# Tuning an antibody against a Sporocytophaga DUF1508 protein

The starting design is an antibody Fv modelled against a DUF1508 domain-containing protein from Sporocytophaga. Its heavy chain sits over the target's Lys47, Ala48, Pro51, Pro103 and Phe104, while its light chain meets Tyr52, Asp53 and Ser54. Numbering runs sequentially along each chain, with no antibody scheme.

Target: MEFIPKFQITFNNQFNYRLKSTTGKVILSGQGYISQEACRKGIEQVKASAPYDSRYERKNSLNNNQYYFILRSANGDSLGRSEMYYSHEAREEAIDEVSRTAPFSMVEQYADFIF

Starting design: VH: QVQLVQSGAEVKKPGSSVKVSCKASGYTFTSYFMHWVRQAPGQGLEWIGYIVPGNGFTEYNQKFKDKATITADESTNTAYMELSSLRSEDTAVYYCARGHPPLDYWGQGTLVTVSS VL: DIQMTQSPSTLSASVGDRVTITCSASSSLKDVHWYQQKPGKAPKLLIYTTNKLQSGVPARFSGSGSGTEFTLTISSLQPDDFATYYCHQTDYSPETFGQGTKVEVK

This is the structural model for those sequences.
């Protein structure tokens, strides 16, 4: 079963995005936005940065022996953060997947009850 | 078999515009970047930008953002690049190339000559 | 922008020679790609991701390097190998190419 990679916009006190892979897993999450417009602009910056390896900051948690990354814009702003992974290899696979899928991902239409 | 076939050579006057086409076949058009690269006579290769077919996202070399407009039509598997306000220094061969990110298949090139 | 500087710019060689072309980058890179171009023809991908041979490319071509220094090697030059060679980086936007190395008959 293959999923179509997509950005989902959600709202919980702030707007946020989640990038879902072809397996349905969340591979990148935004940092919260004050409006849907700001969130959509953040997604466009993700698409612009994702193909370029220089935009990924590789990090680890010394306490848990876990690995993650931050995707950054050209000027260094944090655009999104990965899940925690248990190996260097798993983190690098996730980076590769974000790089390959984010530029080709559609943004799922946000629908919420706004009354 | 992957194939990129570009439109034919153009001779243009300064100040005009030109639209070069690149028809793709032999692969899923929306699964790869489509890049444009130019080569002025006797010169090296210069990256212009790319498009993601299907969603329309583009990335440009800042040098060309006011010169080139890249588009794609997924119903015909064709990418386009329009060059505006042509000048003699825009004379070059323009290539389309498929990639992610190595450019693994290239069109035959389109010579655009701008007479001064 | 990342400057990619190839050396030499022109190389005279004979069939059977071992040919080495270098590509120096202005910043550390993860990988480079190499292309061959003959007069009047589009470039052709030879090596991607520094050292991986593109399908259909003869085994006499190889690539290596890391950081700011990368090389393309032709172990025994053949008549079909007289051409211009370009390195290419895709780690940074804008993408950039080296200025090219012309390999010509001695």
């Amino acid at each position: 079963m293959e999923f179509i990679p997509k950005f989902q916009i959600t709202f919980n006190n702030q707007f946020n995005y989640r990038l879902k892979s072809t397996t349905g897993k969340v591979i990148l999450s935004g940092q919260g936005y004050i409006s849907q417009e700001a969130c959509r602009k953040g997604i466009e910056q993700v698409k612009a940065s994702a193909p370029y390896d220089s935009r990924y900051e590789r990090k680890n948690s010394l306490n848990n022996n876990q690995y993650y990354f931050i995707l950054r814009s050209a000027n260094g702003d944090s655009l999104g953060r990965s899940e925690m992974y248990y190996s260097h290899e798993a983190r690098e696979e996730a980076i590769d997947e974000v790089s390959r899928t984010a530029p080709f991902s559609m943004v799922e239409q946000y629908a919420d009850f706004i009354f | 078999q992957v194939q990129l076939v570009q439109s034919g050579a153009e001779v243009k006057k300064p100040g005009s515009s030109v639209k070069v086409s690149c028809k793709a076949s032999g692969y899923t058009f929306t699964s790869y970047f489509m890049h444009w690269v130019r080569q002025a006579p006797g010169q090296g290769l210069e990256w212009i930008g790319y498009i993601v077919p299907g969603n329309g996202f583009t990335e440009y070399n800042q040098k060309f953002k006011d010169k080139a407009t890249i588009t794609a039509d997924e119903s015909t598997n064709t990418a386009y690049m329009e060059l505006s306000s042509l000048r003699s220094e825009d004379t070059a061969v323009y290539y389309c190339a498929r990639g992610h990110p190595p450019l693994d298949y290239w069109g035959q090139g389109t010579l655009v000559t701008v007479s001064s | 922008d990342i400057q990619m500087t190839q050396s030499p710019s022109t190389l005279s060689a004979s069939v059977g020679d071992r040919v080495t072309i270098t590509c120096s980058a202005s910043s550390s890179l993860k990988d480079v790609h190499w292309y061959q171009q003959k007069p009047g023809k589009a470039p052709k991908l030879l090596i991607y991701t520094t050292n991986k041979l593109q399908s259909g490319v003869p085994a006499r071509f190889s690539g290596s390097g890391s950081g700011t220094e990368f090389t393309l090697t032709i172990s025994s030059l053949q008549p079909d190998d007289f051409a211009t060679y370009y390195c290419h980086q895709t780690d940074y936007s804008p993408e950039t190419f080296g200025q090219g190395t012309k390999v010509e008959v001695k």

All structures and effects here come from computer prediction, not measurement. Each variant is compared with the working design, the best one up to that point.

## CDR-H3 and the light-chain loops

Could heavy-chain p.Pro102Ala boost binding to the target?

Prediction: Yes, it likely does. Neither residue makes steady contact with the target, so contacts don't explain the gain. Removing proline's ring may let CDR-H3 settle more favorably. Ala102 joins the working design.

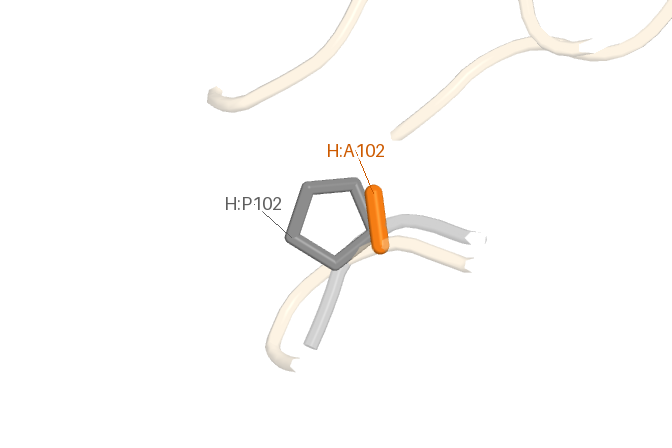
Heavy-chain p.Pro102Ala, with the old side chain gray and the new one orange; target residues, blue in the close-ups, are too distant to appear here. Throughout, dashed lines are the polar contacts of just the one model drawn; a bond that most other predictions lack is treated as absent in the text.

Tighter or looser binding after light-chain p.Gln54Glu?

Prediction: Neither, really. This CDR-L2 position has no lasting contact with the target before or after, so the added charge presumably finds no partner there. Gln54 stays.

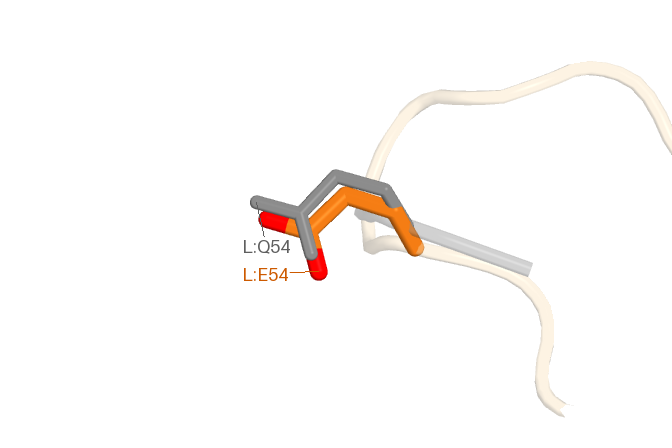
Light-chain p.Gln54Glu, with no target residue near enough to draw.

Is light-chain p.Tyr92Leu an improvement over the working design?

Prediction: No, it's a big step backward. In CDR-L3, Tyr92 rests against the target's Ser54, whereas leucine only grazes Ser54 and Tyr52. A broad, flat ring seems to suit this surface better than a branched side chain.

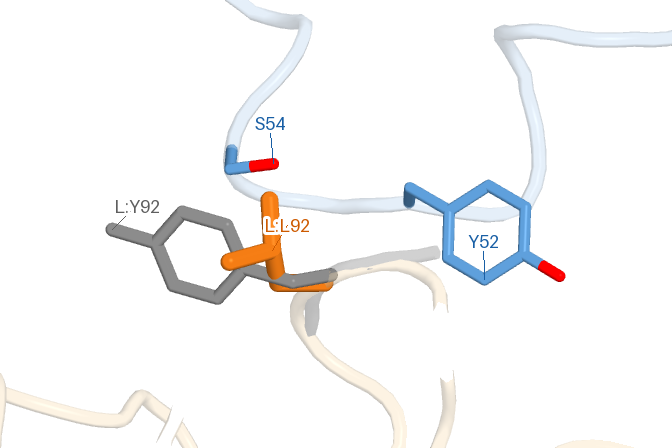
Light-chain p.Tyr92Leu beside target Tyr52 and Ser54.

Does light-chain p.Asp91Glu raise binding?

Prediction: It doesn't; it lowers it. Both acids lie against the target's like-charged Asp53 and hydrogen-bond through their backbone to Asp53 and Ser54. The unchanged contacts leave the loss unexplained, though glutamate may place its charge less comfortably.

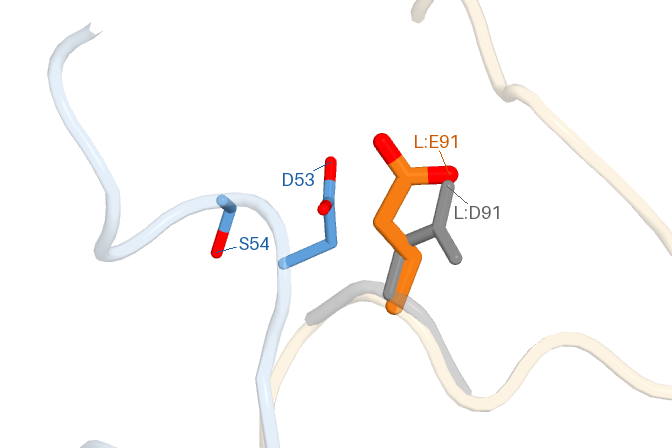
Light-chain p.Asp91Glu beside target Asp53 and Ser54.

## The heavy-chain face: CDR-H1 and CDR-H2

Would heavy-chain p.Glu59Asn improve our hit?

Prediction: Yes, an improvement. Either residue only brushes the target's Ala48 and Tyr52, but nearby heavy-chain Phe57 now also reaches the target's Glu44. A shorter, neutral side chain may let CDR-H2 sit more snugly. Asn59 is carried forward alongside Ala102.

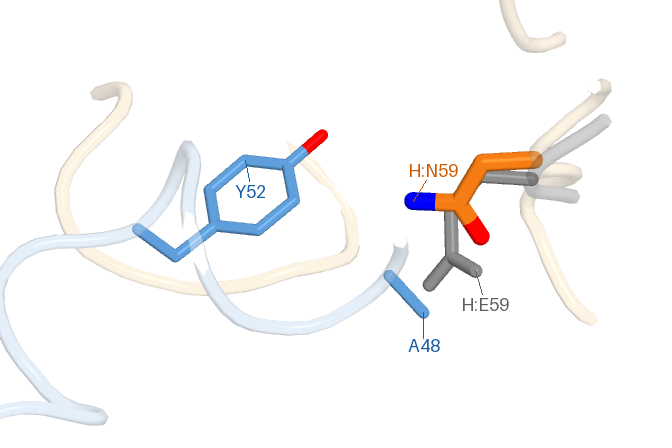
Heavy-chain p.Glu59Asn beside target Ala48 and Tyr52.

Could heavy-chain p.Phe33Ser strengthen binding?

Prediction: No, it likely weakens it sharply. Phe33 nestles against the target's Pro51, Pro103 and Phe104, a nonpolar cluster well suited to an aromatic ring. Small, polar serine keeps just a faint touch on Phe104, and heavy-chain His100 loses its hydrogen bond to the Pro51 backbone.

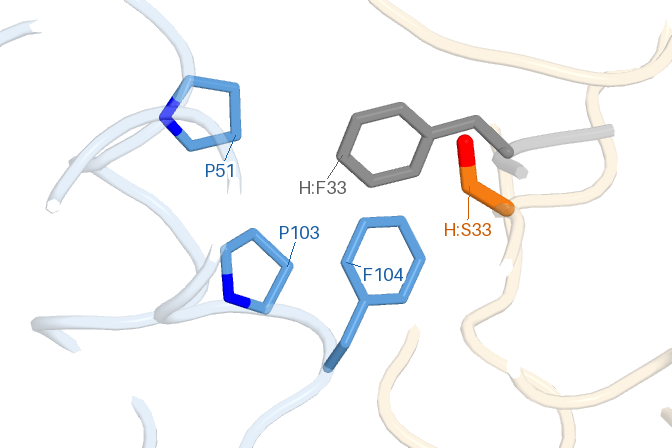
Heavy-chain p.Phe33Ser beside target Pro51, Pro103 and Phe104.

Tighter or looser after heavy-chain p.Tyr50Asp?

Prediction: Much looser. Tyr50 skims the target's Lys47, Pro51 and Tyr52, and aspartate skims only Tyr52. Light-chain Glu95 also loses its hydrogen bond and packing with Tyr52, suggesting that the ring supports neighboring contacts.

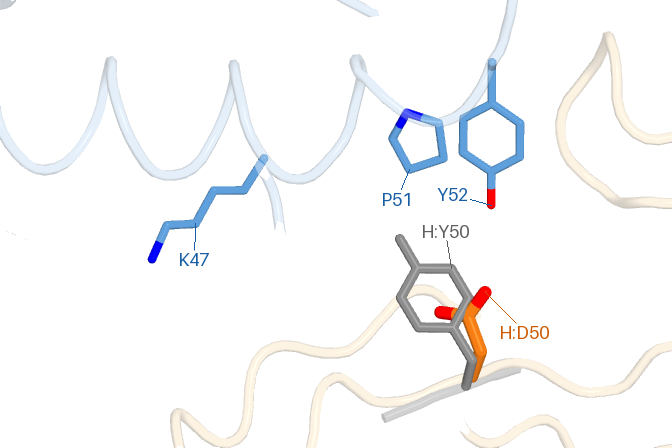
Heavy-chain p.Tyr50Asp beside target Lys47, Pro51 and Tyr52.

Does heavy-chain p.Tyr32His improve on the working design?

Prediction: No, it's on par. Both rings make only glancing contact with the target's Phe104, so a smaller, more polar one probably has little to lose. Tyr32 stays.

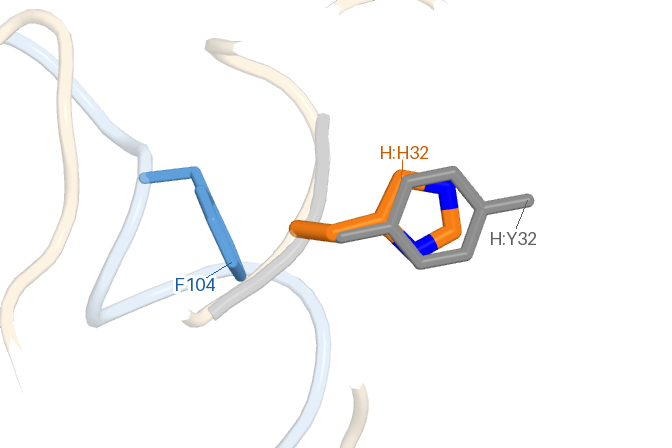
Heavy-chain p.Tyr32His beside target Phe104.

Does heavy-chain p.Asn59Arg raise binding?

Prediction: It doesn't; it lowers it greatly. Asn59 sits lightly by the target's Ala48 and Tyr52. With arginine the complex cannot be modelled reliably, so its contacts are unknown. A long, positive side chain might crowd the site or repel the target's Lys47 and Arg55.

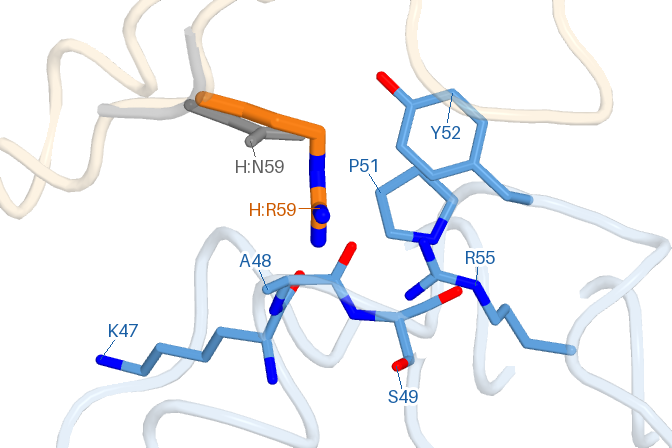
Heavy-chain p.Asn59Arg overlaid on the earlier design's pose, near target Lys47, Ala48, Tyr52 and Arg55.

Would switching to heavy-chain p.Phe57Tyr improve our hit?

Prediction: No, a major setback. Phe57 lies along the target's helical Glu44, Lys47 and Ala48, but tyrosine retains only Ala48. Light-chain Glu95 also loses its hydrogen bond to the target's Tyr52. The added hydroxyl may fit poorly and displace the ring.

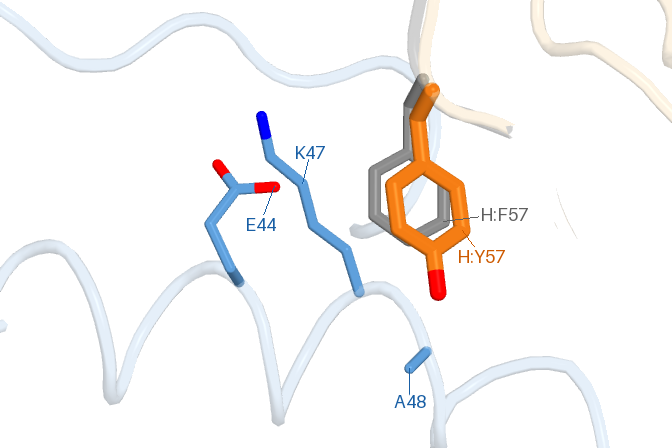
Heavy-chain p.Phe57Tyr beside target Glu44, Lys47 and Ala48.

## Around the target's Pro51–Ser54 stretch and Phe104

Could light-chain p.Ser93Lys boost affinity?

Prediction: No, it likely cuts it severely. Ser93 tucks against the target's Tyr52, while the lysine variant yields no trustworthy binding arrangement. Extra bulk, or positive charge near the target's Arg55, are possible causes.

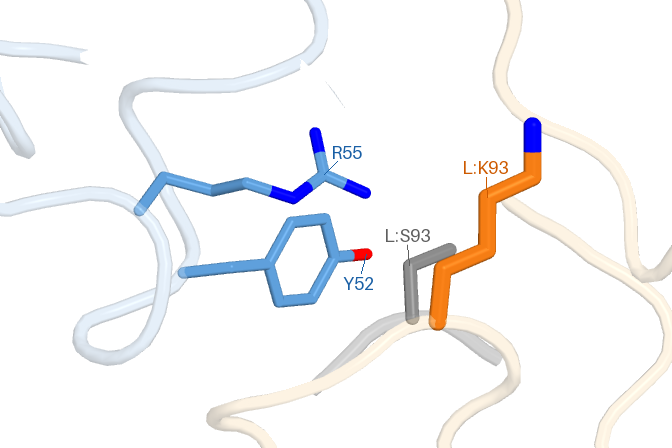
Light-chain p.Ser93Lys overlaid on the earlier design's pose, near target Tyr52 and Arg55.

Tighter or looser after light-chain p.Tyr92Leu, now with heavy-chain Asn59 in place?

Prediction: Far looser, again. This time leucine keeps tyrosine's contact with the target's Ser54, so losing that contact cannot be the whole explanation. The ring's shape or its hydroxyl may matter.

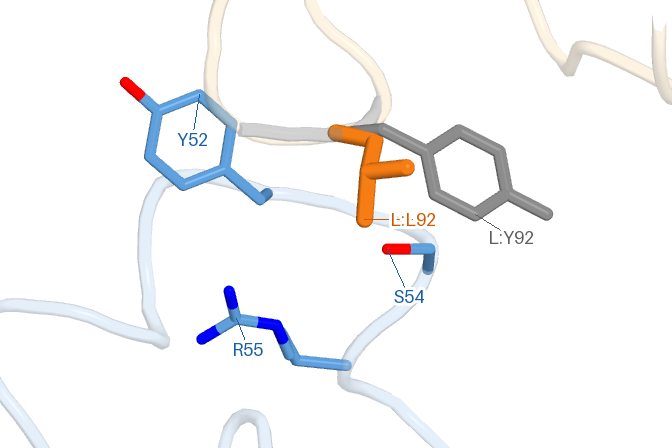
Light-chain p.Tyr92Leu beside target Tyr52, Ser54 and Arg55.

Is heavy-chain p.Val52Ile an improvement?

Prediction: No, it's a step backward. Both side chains press against the target's Pro103 and Phe104, so the contacts give no clear reason. Valine may already fill the space, leaving little room for another carbon.

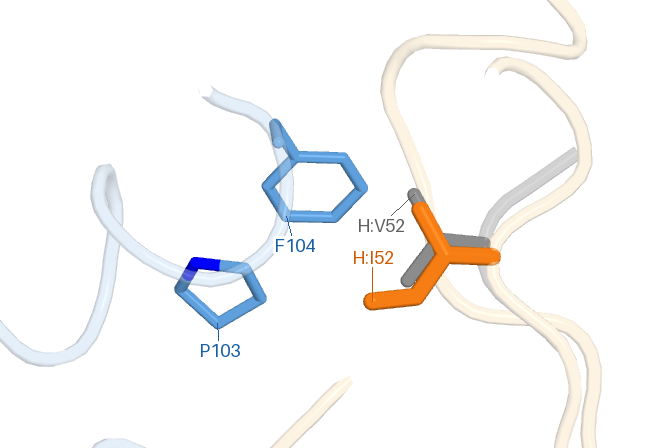
Heavy-chain p.Val52Ile beside target Pro103 and Phe104.

Does heavy-chain p.Tyr50Gln raise binding?

Prediction: It doesn't; it lowers it substantially. Glutamine trades tyrosine's light contacts for a hydrogen bond to the target's Tyr52. However, light-chain Glu95 loses its own bond to Tyr52, and heavy-chain His100 loses its bond to the Pro51 backbone. Since neutral glutamine and charged aspartate both fare badly, the missing ring is the likelier cause.

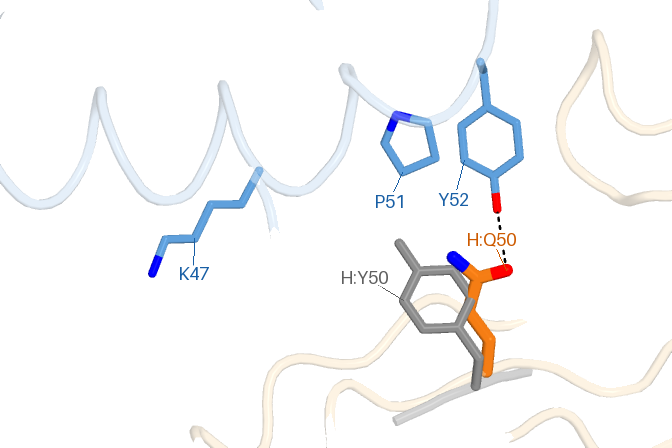
Heavy-chain p.Tyr50Gln beside target Lys47, Pro51 and Tyr52.

## Contacts with the target's Asp53, Phe104 and Glu44–Ala48 helix

Would light-chain p.Lys30Val improve our hit?

Prediction: No, a large setback. In CDR-L1, Lys30 leans on the target's Asp53 and forms salt bridges with Asp53 and Glu92, despite the like-charged Arg58 nearby. Valine cannot form such bridges, which plausibly explains why the variant's placement on the target becomes uncertain.

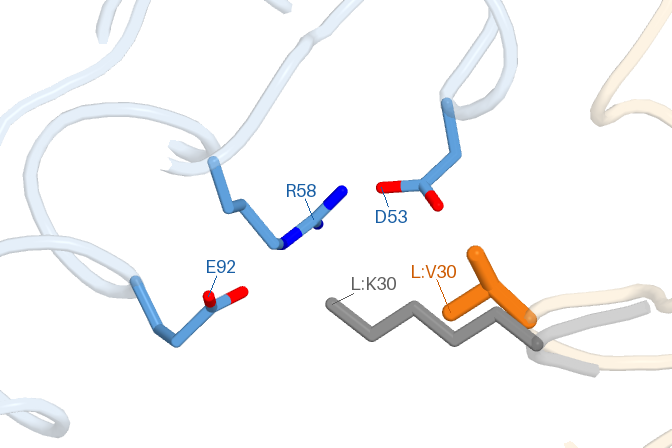
Light-chain p.Lys30Val overlaid on the earlier design's pose, near target Asp53, Arg58 and Glu92.

Could heavy-chain p.Tyr32Trp boost binding?

Prediction: No, binding likely stays level. The larger ring still only brushes the target's Phe104. Together with the histidine result, this suggests a peripheral position where ring size matters little. Tyr32 stays.

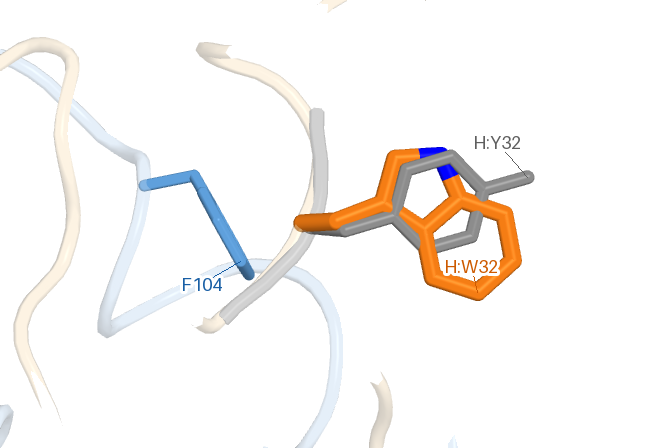
Heavy-chain p.Tyr32Trp beside target Phe104.

Tighter or looser after light-chain p.Asp91Tyr?

Prediction: About the same. Tyrosine removes the charge conflict with the target's Asp53, lies against Asp53 and Ser54, and keeps the backbone bonding to Ser54. The backbone bond to Asp53 disappears, as does light-chain Lys30's salt bridge to the target's Glu92. Gains and losses may cancel, and Asp91 stays.

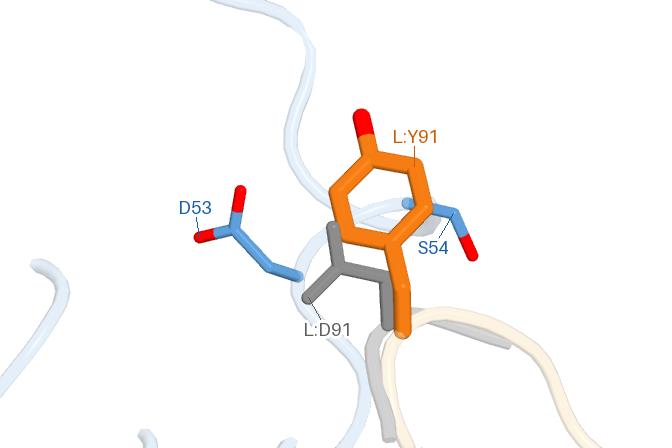
Light-chain p.Asp91Tyr beside target Asp53 and Ser54.

Is heavy-chain p.Phe57Leu an improvement over the working design?

Prediction: No, it's on par, and Phe57 stays. Leucine keeps the contact with the target's Lys47 but gives up Glu44 and Ala48, and heavy-chain Val52 slips off the target's Pro103. The contacts don't explain this tolerance. Nonpolar character, which leucine preserves and tyrosine's hydroxyl dilutes, may count more than reach.

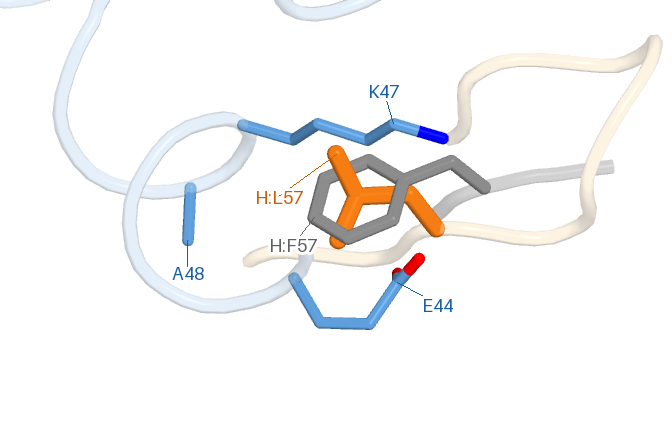
Heavy-chain p.Phe57Leu beside target Glu44, Lys47 and Ala48.

## What this target wants

The best design overall carries heavy-chain p.Glu59Asn + p.Pro102Ala. It is predicted to bind far better than the start, with a confidently modelled interface.

Final design: VH: QVQLVQSGAEVKKPGSSVKVSCKASGYTFTSYFMHWVRQAPGQGLEWIGYIVPGNGFTNYNQKFKDKATITADESTNTAYMELSSLRSEDTAVYYCARGHPALDYWGQGTLVTVSS VL: DIQMTQSPSTLSASVGDRVTITCSASSSLKDVHWYQQKPGKAPKLLIYTTNKLQSGVPARFSGSGSGTEFTLTISSLQPDDFATYYCHQTDYSPETFGQGTKVEVK

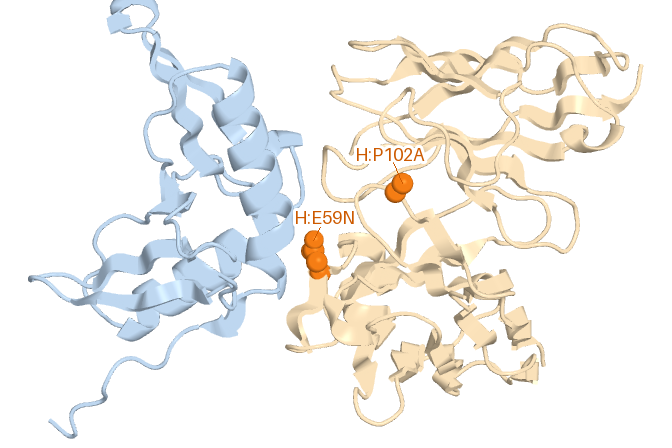
The final complex, with the target pale blue, the binder pale orange and the side chains that differ from the start as orange spheres.

On the heavy chain, the predictions favor nonpolar cover for the target's Pro51, Pro103 and Phe104, supplied by Phe33 and a compact Val52. They favor phenylalanine or leucine at 57 against the helix, and Tyr50 despite its light direct contact. Small, neutral Asn59 and Ala102 are preferred, while position 32 accepts every ring tried. Heavy-chain Asn55 and His100, neither of them varied, hydrogen-bond to the target's backbone at Pro103 and Pro51 respectively.

On the light chain, they favor a positive Lys30 facing the target's Asp53 and Glu92, aromatic Tyr92 against its Ser54, and small Ser93 against its Tyr52, which the unvaried Glu95 also engages. Position 91 bonds through its backbone and accepts aspartate or tyrosine.

The predictions argue against long, positive side chains at heavy-chain 59 or light-chain 93, against removing the charge at light-chain 30, and against giving up the rings at heavy-chain 33 and 50 or light-chain 92. Even conservative replacements can cost predicted affinity, as with isoleucine at heavy-chain 52, glutamate at light-chain 91 and especially tyrosine at heavy-chain 57.